Designing a nanobody against TolA

TolA is a protein that helps maintain the integrity of the cell envelope in Gammaproteobacteria. The site considered here consisted mainly of a helix and an exposed strand beside it, and the binder was a 120-residue nanobody. All the structures and binding outcomes described here were computed, and none was measured.

The target sequence, which may cover just one domain: MEAERAAEQAGQRRPESVSSSASGADINNYVNTIRATIQRRLDASKYAGQRCSLTLHLSRDGTVQAVDHLTGDDNLCNDALAAIYEIDKFPSPPSDGVYAVFKDATLSLRL

The starting nanobody: DVQLVESGGGLVQPGGSLRLSCAASGFTFSDYNMGWFRQAPGKEREFIGSINADGGITFYAVSEKGRFTISRDNSKNTLYLQMNSLRPEDTAVYYCAASREGGGKQYEYWGQGTLVTVSS

Residues are numbered sequentially along each chain, without an antibody numbering scheme. In the starting model, nanobody Gly56, Thr58 and Tyr60 made backbone hydrogen bonds with Arg110, Ser108 and Thr106 of the TolA strand. Asn52, Ile57 and Phe59, in the nanobody's CDR2 loop, gathered around Arg35 on the target helix, while its CDR3 loop met target Asn28. Each variant was made from, and compared with, the best design so far, called the baseline. All replacements were in the nanobody.

The first variant, Thr58→Ile, was predicted to leave binding about the same. This CDR2 position kept its backbone hydrogen bond with target Ser108, and the isoleucine also rested against that serine. The pose shifted, bringing framework Trp110 against target Pro15, but the added contacts gave no clear advantage and the baseline stayed as it was.

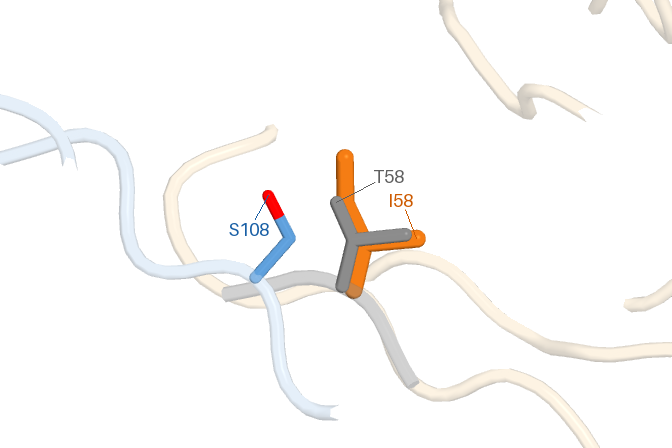
Thr58→Ile beside target Ser108, with the old side chain in gray, the new one in orange and the target in blue. The close-ups each come from a single predicted structure, whose polar contacts are dashed; only those that persist from model to model count as bonds in the text.

Asn52→Asp was predicted to improve binding, and it became the baseline. Both side chains lay against target Arg35, so the contacts alone did not explain the gain. Aspartate is nearly the same size as asparagine but negatively charged, and it plausibly complemented the positive arginine without needing more room.

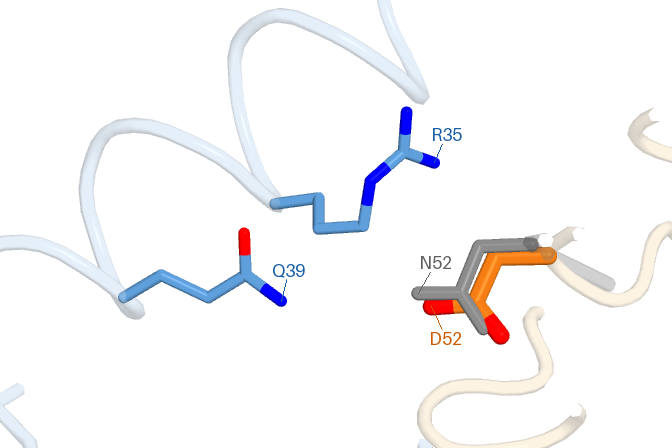
Asn52→Asp with target Arg35 and Gln39.

The pair Thr58→Ile + Lys105→Asp was predicted to improve binding. In CDR3, Asp105 preserved the backbone hydrogen bond that lysine had made to target Asn28, and added contact with Ala25 and a hydrogen bond to Asn29. Ile58 lay against target Ser108 and Arg110. Since isoleucine alone had made little difference, the short, hydrogen-bond-accepting aspartate was the likelier source of the gain, though the two may have cooperated. Both were carried forward.

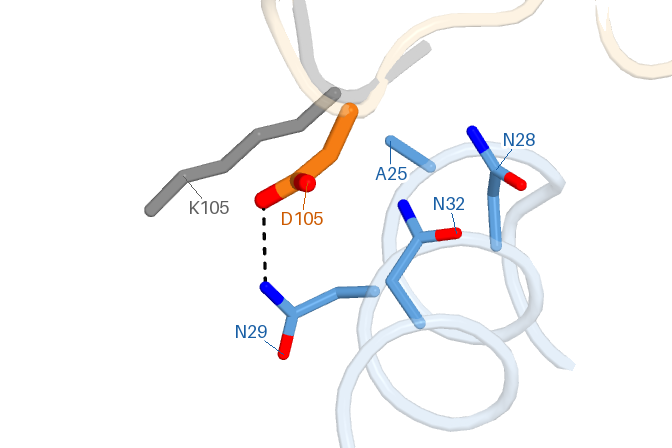
Lys105→Asp with target Ala25, Asn28, Asn29 and Asn32.

Asp52→Trp was predicted to impair binding severely. Aspartate had sat against target Arg35, whereas the tryptophan variant could not be placed reliably on TolA. Its contacts were therefore unknown, but a bulky, uncharged ring system probably suited this spot poorly.

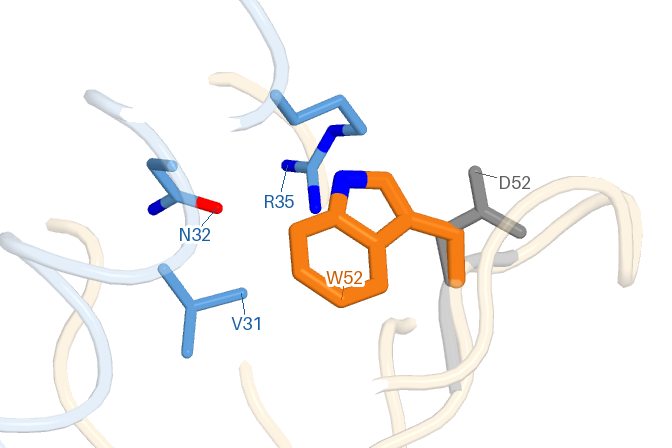
Asp52→Trp laid onto the earlier design's pose, with target Val31, Asn32 and Arg35.

In CDR3, Tyr107→Asn was predicted to impair binding. The tyrosine had leaned on target Gly24 and Asn28, while the smaller asparagine found no lasting partner. The pose shifted, bringing nanobody Asn33 to target Asn32 and framework Phe37 to target Ile27. Meanwhile, nanobody Ser99 and Asp105 lost their hydrogen bonds to Asn28, and Ile58 lost its packing against target Ser108. The ring apparently helped hold its neighbors in place.

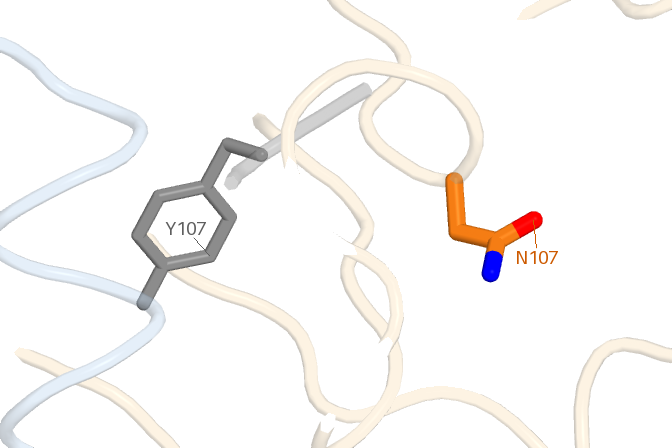
Tyr107→Asn, with the old binder laid onto the new pose.

Ser99→Arg, also in CDR3, was predicted to impair binding greatly. The serine had hydrogen-bonded to target Asn28, and with arginine no dependable bound arrangement emerged. A long side chain may have been hard to accommodate where a small hydroxyl group had been enough to reach the helix.

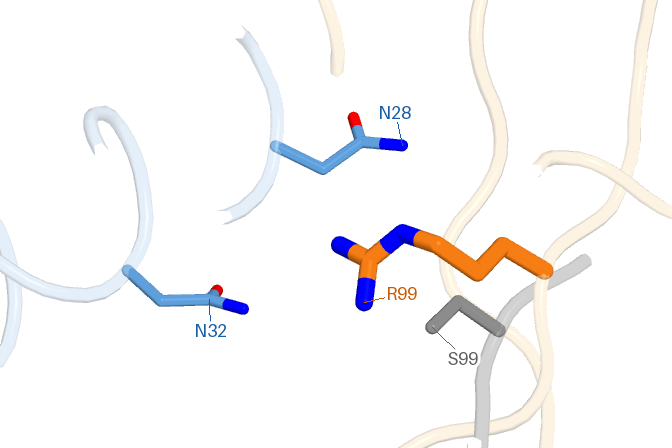
Ser99→Arg with target Asn28 and Asn32.

The next variant, Asp52→Glu, was predicted to impair binding sharply. Glutamate stayed against target Arg35 and even formed a salt bridge with it, so the contacts offered no explanation. Taken with the tryptophan result, this suggested that position 52 needed a short side chain, and that negative charge helped only within that size limit.

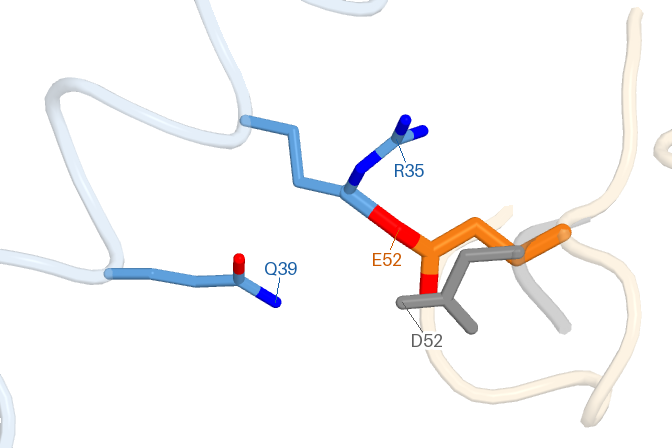
Asp52→Glu with target Arg35 and Gln39.

Ser99→Tyr was predicted to impair binding by a wide margin. Tyrosine retained a hydrogen bond to target Asn28 and also pressed against it. Elsewhere, nanobody Asp52 gained a salt bridge with target Arg35, while framework Phe47 lost contact with target Phe102. That exchange did not obviously account for so large a drop, but as with arginine, extra bulk at position 99 may have strained the fit.

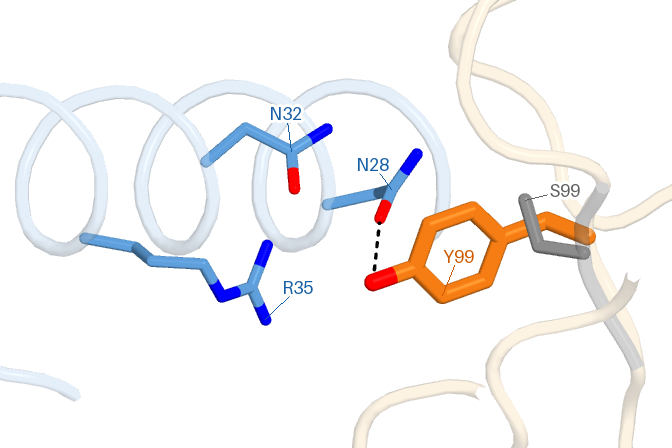
Ser99→Tyr with target Asn28, Asn32 and Arg35.

Together, Asn33→Tyr + Ser99→Arg were predicted to impair binding severely. In the baseline, Asn33 of CDR1 only grazed target Asn32 and Arg35, and Ser99 bonded to target Asn28. The variant's position on TolA was too uncertain to interpret. Arg99 had already been very damaging alone, so all that could be said of Tyr33 was that it provided no rescue.

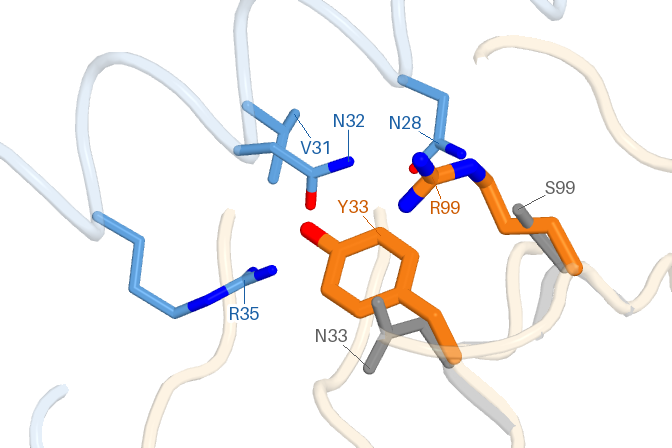
Asn33→Tyr + Ser99→Arg laid onto the earlier design's pose, with target Asn28, Val31, Asn32 and Arg35.

Asn33→Asp was predicted to impair binding. It turned a glancing contact into a salt bridge with target Arg35, which by itself would seem favorable. One possible reason for the loss was that nanobody Asp52 and Glu101 were already near that arginine, so another acid crowded like charges together.

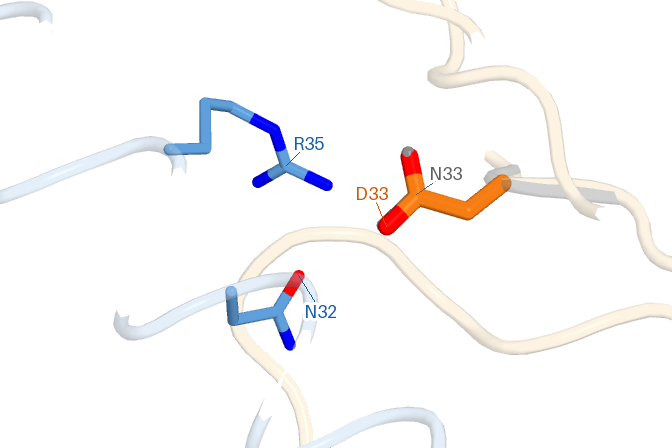
Asn33→Asp with target Asn32 and Arg35, the old binder laid onto the new pose.

With Gly56→Leu + Tyr107→Leu, predicted binding was essentially unchanged. Leu56 in CDR2 kept the backbone hydrogen bond to target Arg110 and added a nonpolar contact with Leu111. Leu107 gave up the tyrosine's hold on target Gly24 and Asn28, and the pose shifted with the same gains and losses seen for Asn107. A benefit at position 56 may have offset a cost at 107, but neither leucine was tested alone, and neither was kept.

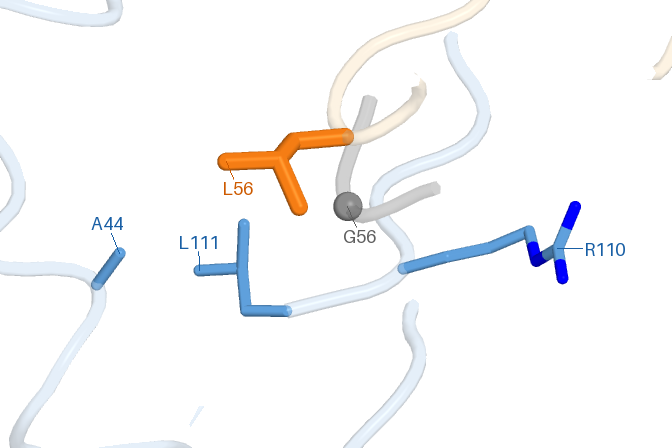
Gly56→Leu with target Ala44, Arg110 and Leu111.

In CDR2, Ile57→Phe was predicted to improve binding. Isoleucine had touched target Arg35, Gln39 and Leu109, and phenylalanine kept those partners while also reaching Ile38. The larger ring probably filled the nonpolar space between the target's helix and strand more completely. This variant became the baseline.

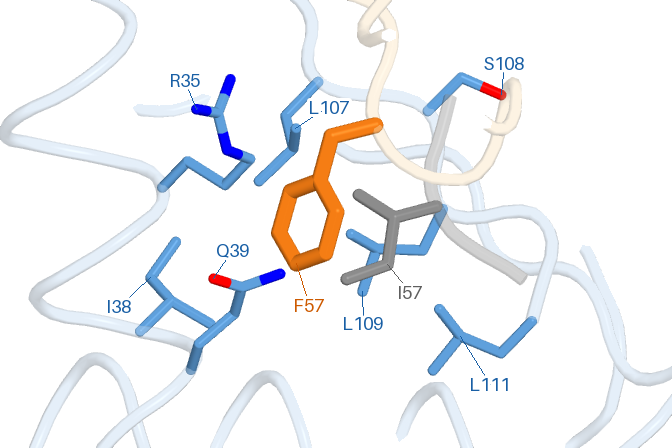
Ile57→Phe with nearby target residues, including Arg35, Ile38, Gln39 and Leu109.

One position along, Ile58→Phe was predicted to impair binding. The backbone hydrogen bond to target Ser108 remained, as did the contacts with Ser108 and Arg110, leaving the cause unclear. Threonine and isoleucine both branch close to the backbone and favor strand conformations, which may have suited this position better than an aromatic ring.

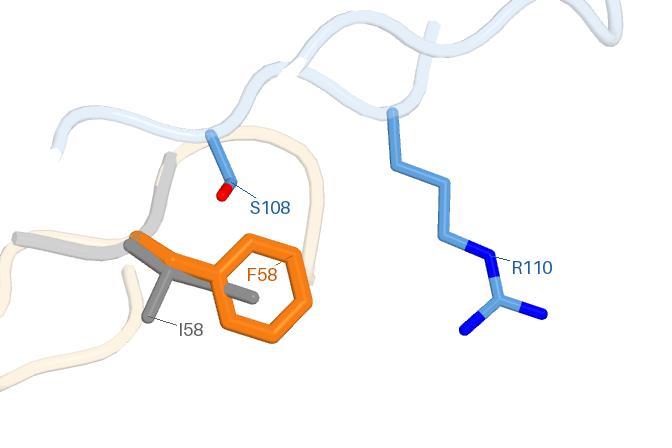
Ile58→Phe with target Ser108 and Arg110.

Tyr107→His was predicted to impair binding. Although aromatic, histidine did not maintain the contacts with target Gly24 and Asn28. The pose moved, Ser99 and Asp105 of the nanobody again lost their hydrogen bonds to Asn28, and Asp105 no longer rested against target Asn29. New contacts, including a hydrogen bond from nanobody Glu108 to the backbone of target Ala25, evidently did not make up the difference.

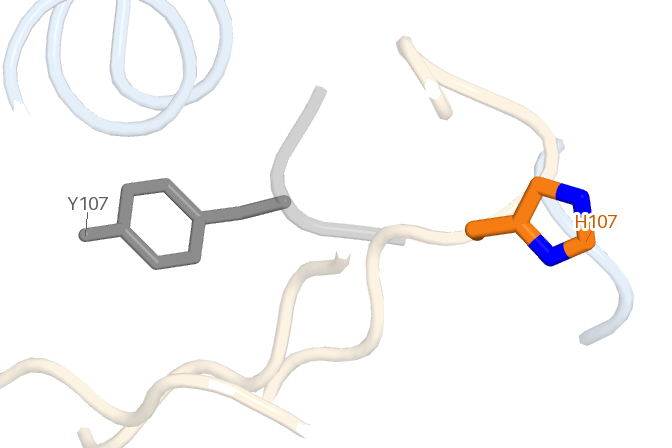
Tyr107→His, with the old binder laid onto the new pose.

At the start of CDR2, Ser50→Val was predicted to impair binding. Serine had only brushed target Val31, and valine made fuller contact with it. Such a nonpolar pairing would ordinarily look helpful, so the result was not explained by contacts. The branched side chain may have crowded its surroundings.

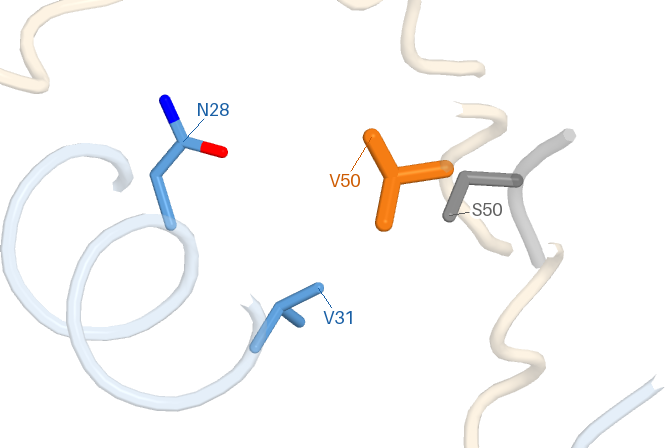
Ser50→Val with target Asn28 and Val31.

Glu101→Thr, in CDR3, was predicted to have little effect on binding. Glutamate had formed a salt bridge with target Arg35, while threonine made no consistent contact with TolA. The bridge apparently contributed little overall, as can happen when water competes for charged groups. The baseline kept Glu101.

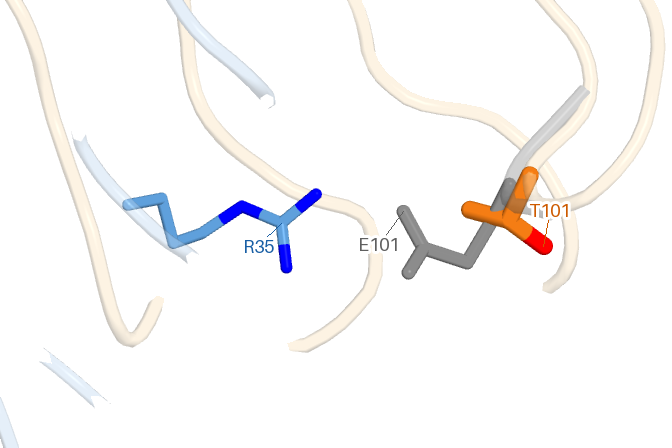
Glu101→Thr with target Arg35.

The best design overall carried Asn52→Asp + Ile57→Phe + Thr58→Ile + Lys105→Asp. Together these replacements were predicted to improve binding greatly over the starting nanobody, and the interface was modelled with confidence.

Its sequence: DVQLVESGGGLVQPGGSLRLSCAASGFTFSDYNMGWFRQAPGKEREFIGSIDADGGFIFYAVSEKGRFTISRDNSKNTLYLQMNSLRPEDTAVYYCAASREGGGDQYEYWGQGTLVTVSS

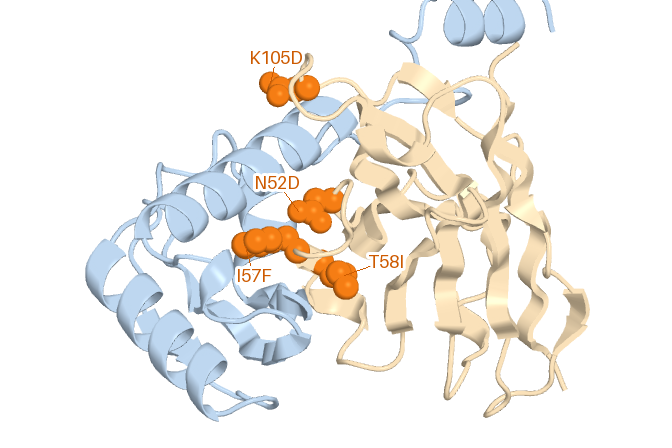
The whole final complex, with TolA in pale blue, the nanobody in pale orange and the side chains that differ from the start as orange spheres.

The predictions favored a binder that paired its backbone with the TolA strand through positions 56, 58 and 60, and covered the adjacent nonpolar surface with phenylalanines at 57 and 59. Position 58 accepted threonine or isoleucine better than phenylalanine. Framework residues, including Phe37, Phe47, Val62 and Trp110, broadened the interface, although they, like Phe59 and Tyr60, were never varied.

Along the target helix, the predictions favored a short acid at binder position 52 beside Arg35. Around target Asn28 and Asn29, they favored a small serine at 99, aspartate at 105 and tyrosine at 107. The changes to avoid were longer side chains at 52 or 99, asparagine or histidine at 107, valine at 50 and aspartate at 33. Extra salt bridges to target Arg35 were a poor guide to predicted binding, which improved when a replacement kept the existing contacts and added suitable charge, hydrogen bonding or nonpolar surface.